The surface this antibody Fv covers is mostly loops, with a short helix and a few strands alongside, and it offers several aromatic side chains to pack against. It belongs to a target known simply as secreted protein, and the sequence may represent just one domain.

Target: MVRLRSALLALLTAAACVALPGSWASASPGDTATMCSSSLTPSGWVDVQWWNSWACGTTFNPNMKKIQQVSGMPIGSTVNACASTLPPAGWVQVNRFYSGACQYSAVPSHDPNTWTIKRVS

Starting design: VH: EVQLVESGGGLVQPGGSLRLSCAASGFTFGNPGIHWVRQAPGKGLEWVAYISGDGSRTSYADSVKGRFTISADTSKNTAYLQMNSLRAEDTAVYYCARYSFEPVRISGKFGTELKAYWGQGTLVTVSS VL: DIQMTQSPSSLSASVGDRVTITCRASQSIYNRLAWYQQKPGKAPKLLIYSASTLQSGVPSRFSGSRSGTDFTLTISSLQPEDFATYYCQQGYGPVWTFGQGTKVEIK

Here is the predicted structure of the unmutated complex.
């Protein structure tokens, strides 16, 4: 994360390339990103981790999520996705379990909150 | 383009009331929350209050608890700060601020980065 | 509330100087610290968040570091546009707290 910010500064000193507004559609399969939970996870992405961030509000509750682009991953790929998102078309849920990474509820629980999902088509 | 514009500042007597507005454009109010931060003339920054994007959570600085109320109208993309029982020490420029993580391209690579949006501020003067 | 003790309150420096500003948190806040620059009559500008991550468009002469509850903003070679007031801000938990500010003036 810090390295991306450093690479951005290097771009400002080299070519005319600068940080440009992005699009979720420009991500590659397997790319990850972070966003505040107040924003909807984009189509083709799944939630893979939740935590608290100061930038997403003044609370101790989980309010930030890591998302992963699963659209375009090879058939047979698997991802452990938080139950806060449903798998996209072509993916099936193959195992359900508890993970501390997926504590997206304000009320802590050890109930299953994570799916292994697998691309089948 | 994302913009925040504060309004509603002015001169008010001690014990009076005033309502500030923070109008947002370029994104829906229900996504990122809104902070109010104030700055007395010649002094430092002081955080005042926060409301979450869905309006369900609020927090306040101790100095304003019980006197100030933050609220939001998502249909108008506007947050409000209702200030009651005003005191001389409430004299300040009041800023609203909003933070979001947004997609960007860096060296042709996909990423996200934090964006911080602040308004221009509105002056509140509490004086006899 | 978490108190942020910022020092110095002011400093005088020349163009090209290395400038260091510190903030100490009254308890652990992990990396939940931001640095802001403010020029007269303007809103604060975010420079650094998560203790050490530079905001987009901030020159590489700015850097942030953390050692426990001690946080440092460094300007490696001061430029004319860097004369301003700087604030640290903690964002751990339900409230934000700013440091008192550091005014950087031309010598």
């Amino acid at each position: 994360m810090v390295r991306l910010r450093s690479a951005l500064l290097a771009l400002l000193t080299a070519a005319a390339c600068v940080a440009l507004p992005g699009s979720w559609a420009s991500a590659s399969p397997g790319d990850t990103a972070t966003m505040c939970s107040s924003s909807l996870t984009p189509s083709g992405w799944v939630d893979v981790q939740w935590w608290n961030s100061w930038a997403c509000g003044t609370t101790f509750n989980p309010n930030m999520k890591k998302i992963q682009q699963v659209s375009g991953m090879p058939i047979g790929s698997t991802v452990n996705a938080c139950a806060s998102t449903l798998p996209p078309a072509g993916w099936v849920q193959v195992n359900r379990f508890y993970s501390g990474a997926c504590q997206y509820s304000a009320v802590p629980s050890h109930d299953p909150n994570t799916w292994t999902i697998k691309r089948v088509s | 383009e994302v913009q925040l514009v504060e309004s509603g500042g002015g001169l008010v007597q001690p014990g009076g009331s005033l309502r500030l507005s923070c109008a947002a454009s370029g994104f829906t109010f229900g996504n990122p929350g809104i902070h109010w931060v104030r700055q007395a003339p010649g002094k430092g920054l002081e955080w005042v209050a926060y409301i979450s994007g869905d309006g369900s959570r609020t927090s306040y600085a101790d100095s304003v608890k019980g006197r100030f109320t933050i609220s939001a109208d998502t249909s108008k993309n506007t947050a409000y700060l209702q200030m009651n029982s005003l005191r001389a020490e409430d004299t300040a420029v009041y800023y609203c601020a909003r933070y979001s993580f947004e997609p960007v391209r860096i060296s042709g690579k996909f990423g996200t980065e934090l964006k911080a949006y602040w308004g221009q501020g509105t002056l509140v003067t509490v004086s006899s | 509330d978490i108190q942020m003790t910022q020092s110095p309150s002011s400093l005088s420096a020349s163009v090209g100087d290395r400038v260091t500003i510190t903030c100490r948190a009254s308890q652990s806040i992990y990396n939940r610290l931001a640095w802001y620059q403010q020029k007269p009559g303007k809103a604060p500008k975010l420079l650094i968040y998560s203790a050490s991550t530079l905001q987009s468009g901030v020159p590489s002469r700015f850097s942030g570091s953390r050692s426990g509850t001690d946080f440092t903003l460094t300007i490696s070679s001061l430029q004319p546009e860097d004369f301003a007031t700087y604030y640290c801000q903690q964002g751990y938990g339900p409230v934000w707290t700013f440091g008192q500010g550091t005014k950087v003036e031309i010598k």

All structures and binding effects described here are computed, and none is measured. Binder residues are marked VH or VL, and unmarked residues belong to the target. Numbering runs sequentially along each chain instead of following an antibody scheme. Each design is made from the best one so far, called the template, and compared with it.

## Design 1: VH P32Q and Y50M

VH Pro32 in CDR-H1 only grazes target Ser38, while VH Tyr50 in CDR-H2 lies against Gly57 and Thr58. How do VH P32Q and Y50M together change affinity for the target?

They are predicted to lower it sharply. No reliable bound arrangement emerges, so there are no new contacts to show which change is responsible. The starting design remains the template.

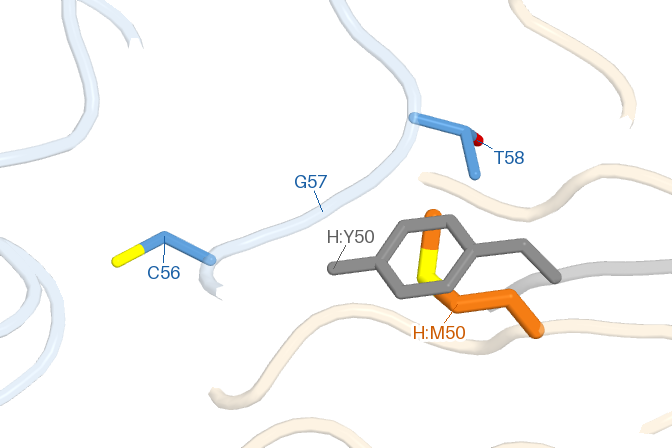
VH Y50M near target Cys56, Gly57 and Thr58, with the old side chain gray, the new one orange and target residues blue. Only one of the repeated predictions is pictured each time, with dashes for its possible hydrogen bonds; the description keeps to bonds found in a majority of the models.

## Design 2: VH P103I and VL R32Q

VH Pro103 in CDR-H3 rests on Gly22 and Trp24 and shares a backbone hydrogen bond with Gly22. VL Arg32 in CDR-L1 hydrogen-bonds to the backbone of Asn52. Can you tell whether VH P103I with VL R32Q tends to improve or spoil binding?

The pair is predicted to improve it. VH Ile103 keeps the proline's contacts and adds Ser23. VL Gln32 still holds Asn52, and now packs against Trp54 and bonds to its backbone. A closer fit at either site could explain the gain. Both changes enter the template.

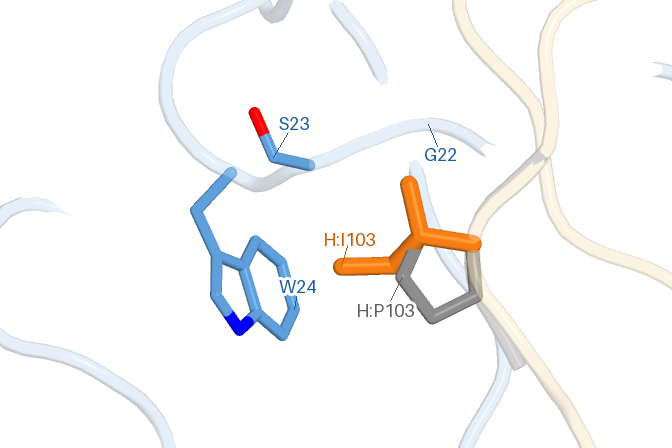
VH P103I beside target Gly22, Ser23 and Trp24.

## Design 3: VH I103P and VL W96Y

VH Ile103 covers Gly22 through Trp24, and VL Trp96 in CDR-L3 leans on Trp54. Does the variant with VH I103P and VL W96Y enhance binding?

No, predicted binding falls steeply, and the complex cannot be placed with confidence. Restoring proline may give up the Ser23 contact while tyrosine offers Trp54 a smaller ring, but this design cannot separate the two effects. Neither change is kept.

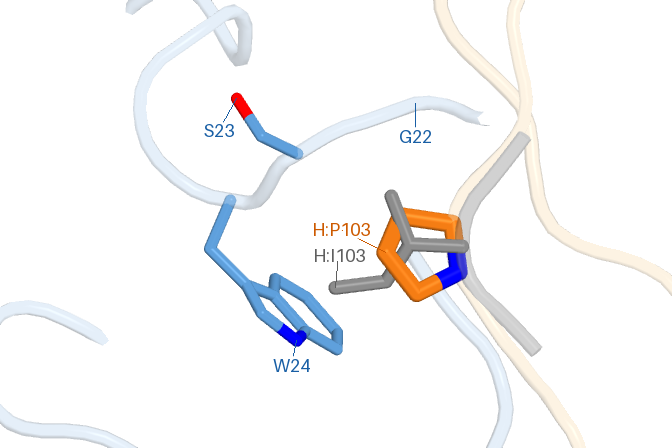
VH I103P beside target Gly22, Ser23 and Trp24.

## Design 4: VH T112I and VL Y92D

VH Thr112 in CDR-H3 touches Ala33 and hydrogen-bonds to the backbone of Thr34. VL Tyr92 in CDR-L3 sits against Phe60. Does binding survive VH T112I and VL Y92D intact?

No, it is predicted to weaken greatly, with no dependable pose. One change removes a bonding hydroxyl and the other puts a charge beside an aromatic ring, so either could be costly. The template stands.

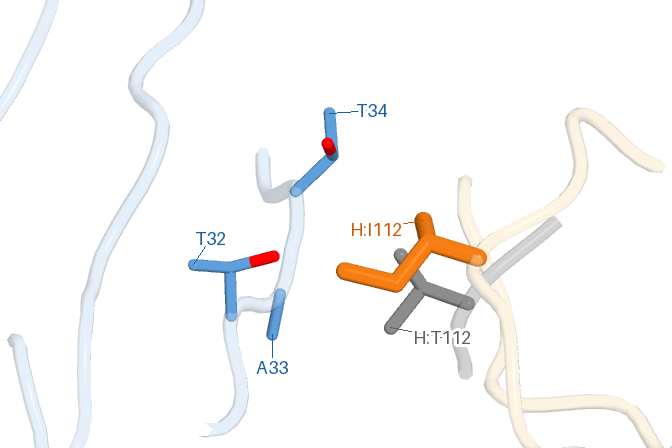
VH T112I, laid onto the template's pose, near target Thr32, Ala33 and Thr34.

## Design 5: VL W96Y

VL Trp96 presents its broad indole ring to Trp54. How does VL W96Y alone change affinity?

It probably lowers it, according to the prediction. VL Tyr96 still meets Trp54 and adds hydrogen bonds to Thr58, but VL Gln32 loses its hold on Trp54 and VL Tyr92 leaves Phe60. The new bonds apparently cannot repay a poorer fit around Trp54, and the template keeps tryptophan.

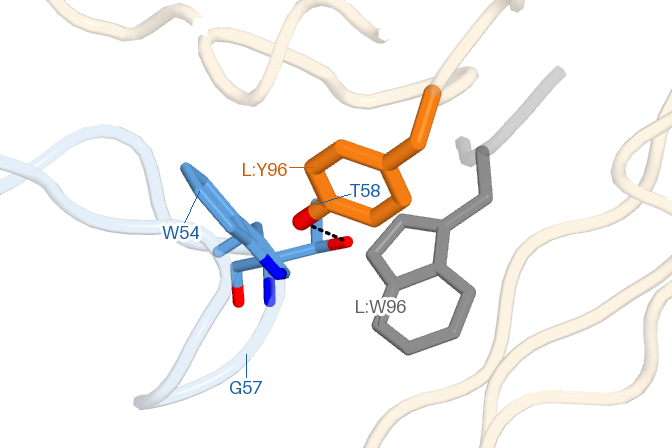
VL W96Y among target Trp54, Gly57 and Thr58.

## Design 6: VH Y50E

VH Tyr50 covers Gly57 and Thr58 in a target loop. Would you expect VH Y50E to improve or spoil binding?

It spoils modelled binding badly and is dropped. VH Glu50 hydrogen-bonds to Thr58, but the packing disappears, as do the bonds from VH Ser59 to Thr58 and from VL Gly93 to Thr59. Glycine leaves the backbone exposed, and a flat ring probably suits that surface better than a carboxylate does.

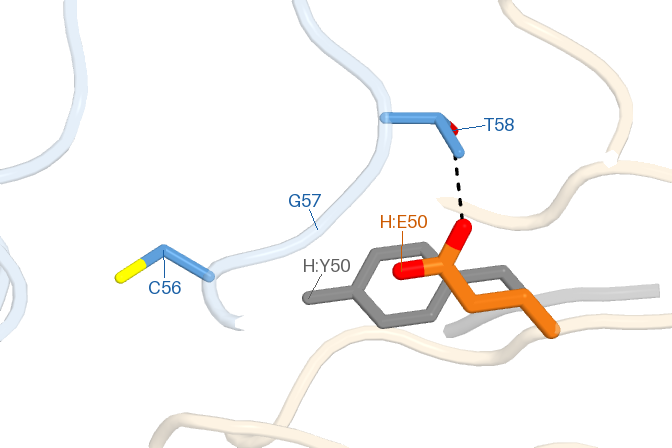
VH Y50E near target Cys56, Gly57 and Thr58.

## Design 7: VH F110N

VH Phe110 in CDR-H3 nestles among Trp24, Ser26, Ala27, Asp31, Ala33 and Trp45. Does VH F110N enhance binding?

No, it greatly reduces predicted binding, and no convincing complex forms. Small, polar asparagine presumably cannot fill a hollow lined with tryptophans and alanines. Phenylalanine stays.

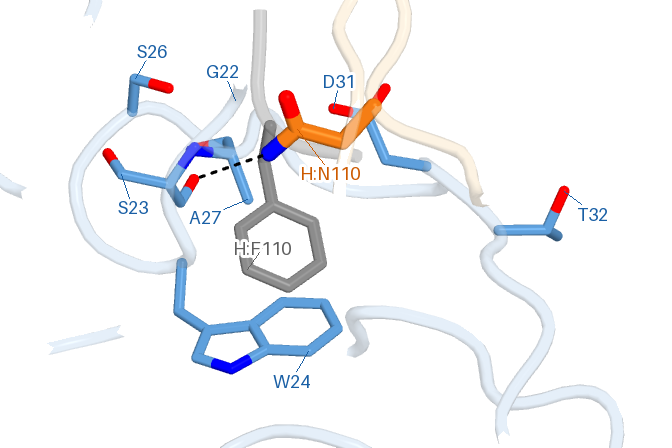
VH F110N with target residues including Trp24, Ser26, Ala27 and Asp31.

## Design 8: VH R105S and VL G91R

VH Arg105 in CDR-H3 pairs its backbone with that of Leu20 and touches Gly22. VL Gly91 in CDR-L3 just brushes Trp54. Does binding come through VH R105S and VL G91R intact?

No, computed binding is far weaker and the pose is uncertain. Arginine may crowd Trp54, or serine may be too short to reach Gly22. Both changes are discarded.

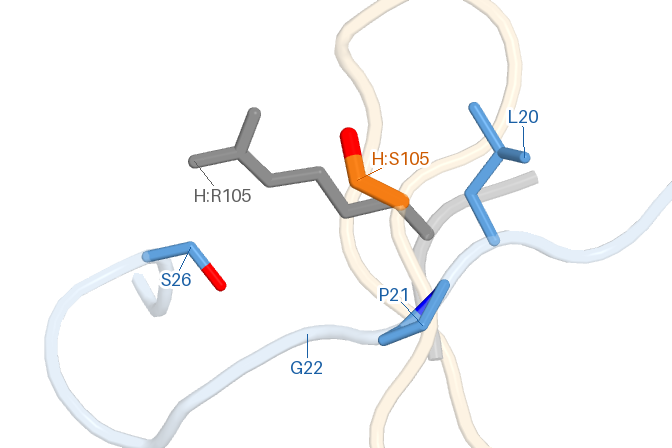
VH R105S, laid onto the template's pose, near target Leu20, Pro21, Gly22 and Ser26.

## Design 9: VH T112I

VH Thr112 meets a target strand, packing against Ala33 and bonding to the Thr34 backbone. What does VH T112I by itself do to affinity?

Predicted affinity drops sharply, again without a trustworthy pose, so this change alone could account for design 4. Isoleucine is branched like threonine but bulkier and without a hydroxyl, which likely leaves the strand's backbone short of a partner. Threonine stays.

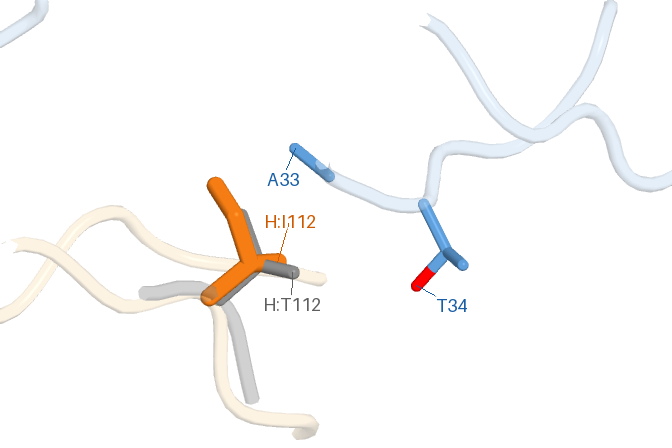
VH T112I beside target Ala33 and Thr34.

## Design 10: VL Y92L

VL Tyr92 rests its ring on Phe60. Could you say whether VL Y92L tends to improve or spoil binding?

It seems to do neither in the prediction. VL Leu92 makes no lasting contact with the target, which suggests that the tyrosine's contact contributes little. With no clear gain, the template keeps tyrosine.

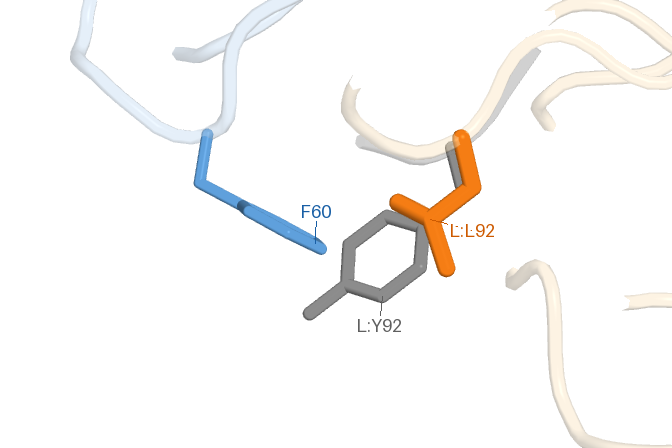
VL Y92L near target Phe60.

## Design 11: VL N31D and P94M

VL Asn31 in CDR-L1 has no stable target contact. VL Pro94 in CDR-L3 touches Phe60 and bonds through its backbone to Thr58. Do VL N31D and P94M enhance binding?

Yes, they are predicted to, and both join the template. VL Met94 keeps the proline's contacts and also reaches Thr59, while VL Asp31 still has no regular partner. Elsewhere, VH Arg105 gains a bond to the Pro21 backbone. Methionine's longer, flexible side chain is a plausible cause, although an effect of the new charge cannot be excluded.

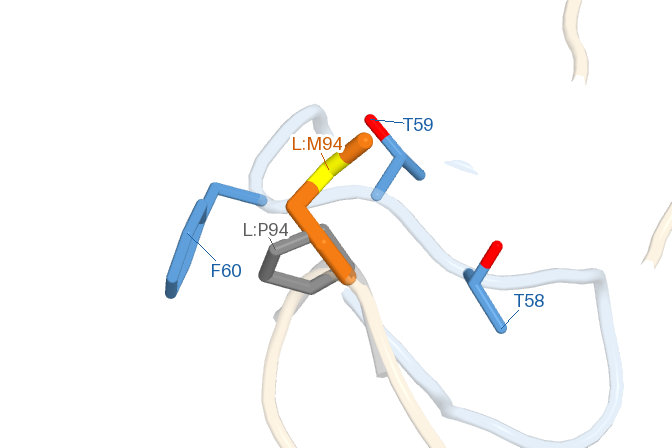
VL P94M beside target Thr58, Thr59 and Phe60.

## Design 12: VH R57L and F110N

VH Arg57 in CDR-H2 hydrogen-bonds to the Thr58 backbone, and VH Phe110 fills the hollow by Trp24 and Trp45. Does binding survive VH R57L and F110N intact?

No, it is expected to weaken severely, and no bound position is well defined. VH F110N does similar damage alone in design 7, so the leucine's own effect is unknown. The template is unchanged.

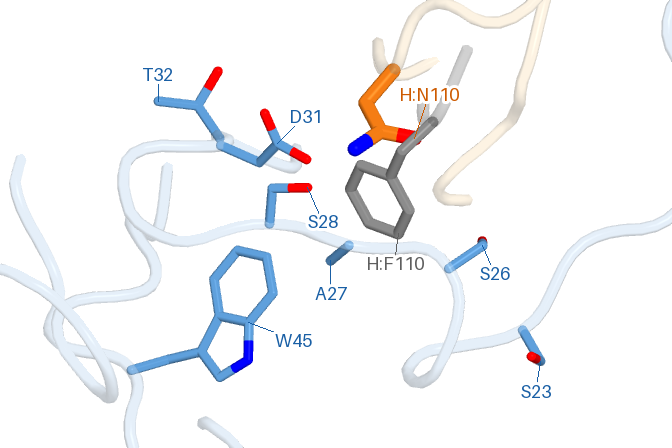
VH F110N, laid onto the template's pose, with target residues including Ser26, Ala27, Asp31 and Trp45.

## Design 13: VH R105Y

VH Arg105 now bonds to the backbones of Leu20 and Pro21 and lies along Gly22. How does VH R105Y change affinity?

It lowers predicted affinity, so arginine stays. VH Tyr105 retains only the backbone pairing with Leu20, and VH Phe110 slips away from Ser26 and Ala33. A rigid ring probably cannot follow this target loop as a long, flexible hydrogen-bond donor can.

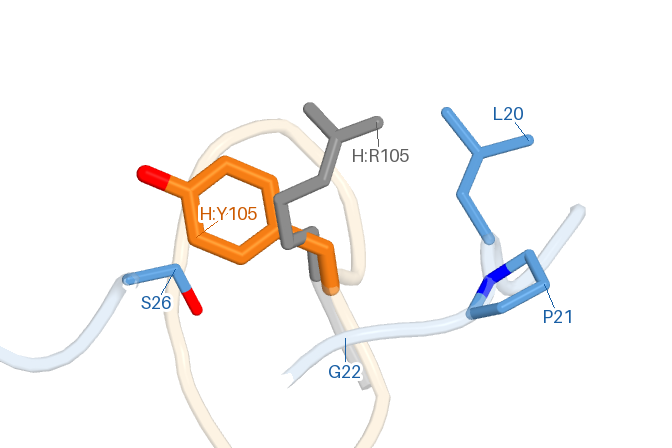
VH R105Y near target Leu20, Pro21, Gly22 and Ser26.

## Design 14: VL Q89E and G91S

VL Gln89 and VL Gly91, both in CDR-L3, only skim Trp54. Do you think VL Q89E and G91S improve or spoil binding?

They are predicted to spoil it by a wide margin, and neither is kept. VL Ser91 packs against Trp54, but VL Glu89 finds no steady target partner. VL Gln32 loses its bond to the Asn52 backbone, and VH Tyr50 loses Thr58. Added charge or bulk near Trp54 may unsettle the surrounding interface.

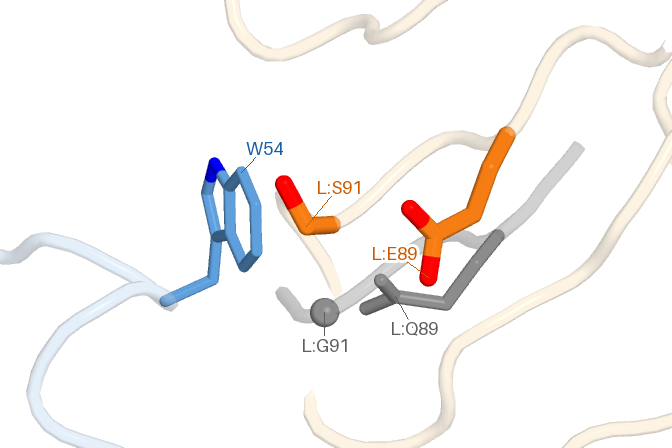
VL G91S and Q89E near target Trp54.

## Design 15: VH Y99F

VH Tyr99 in CDR-H3 also flanks Trp54. Does VH Y99F enhance binding?

Yes, modelled binding improves, and the change is kept. VH Phe99 still packs against Trp54, while VL Met94 loses its backbone bond to Thr58. These contacts do not explain the gain, though the tyrosine's hydroxyl may be costly to bury.

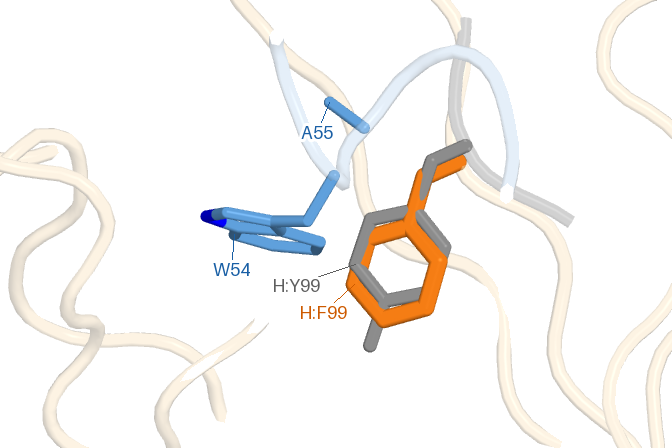
VH Y99F beside target Trp54 and Ala55.

## What this target wants

Design 15 is the best overall, with a confidently modelled interface and far better predicted binding than the start. It carries VH Y99F and P103I together with VL N31D, R32Q and P94M.

Final design: VH: EVQLVESGGGLVQPGGSLRLSCAASGFTFGNPGIHWVRQAPGKGLEWVAYISGDGSRTSYADSVKGRFTISADTSKNTAYLQMNSLRAEDTAVYYCARFSFEIVRISGKFGTELKAYWGQGTLVTVSS VL: DIQMTQSPSSLSASVGDRVTITCRASQSIYDQLAWYQQKPGKAPKLLIYSASTLQSGVPSRFSGSRSGTDFTLTISSLQPEDFATYYCQQGYGMVWTFGQGTKVEIK

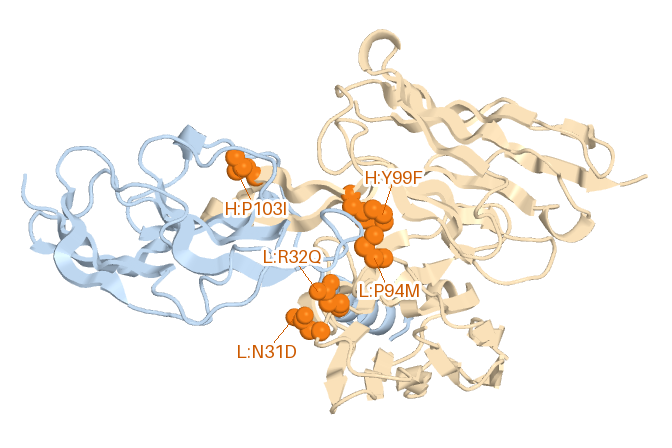
The whole final complex, with the target pale blue, the binder pale orange and side chains that differ from the start as orange spheres.

The predictions favor a CDR-H3 that sets an aromatic ring, VH Phe110, against Trp24 and Trp45, offers a small hydroxyl side chain, VH Thr112, to the Thr34 backbone, and runs flexible VH Arg105 along Leu20 to Gly22. Around Trp54 they favor the hydrophobic rings of VH Phe99 and VL Trp96, with VH Tyr50 covering Gly57 and Thr58. VH Ile103 with VL Gln32, and VL Met94 with VL Asp31, are favored as pairs that extend the packing. VL Tyr92 appears to matter less.

The predictions argue against a small polar residue at VH 110, isoleucine at VH 112, an acid at VH 50, and tyrosine at VH 105 or VL 96. They also suggest caution at VL Gly91, although it is only ever enlarged alongside another change. At this target, they favor keeping broad aromatic packing over trading it for new hydrogen bonds.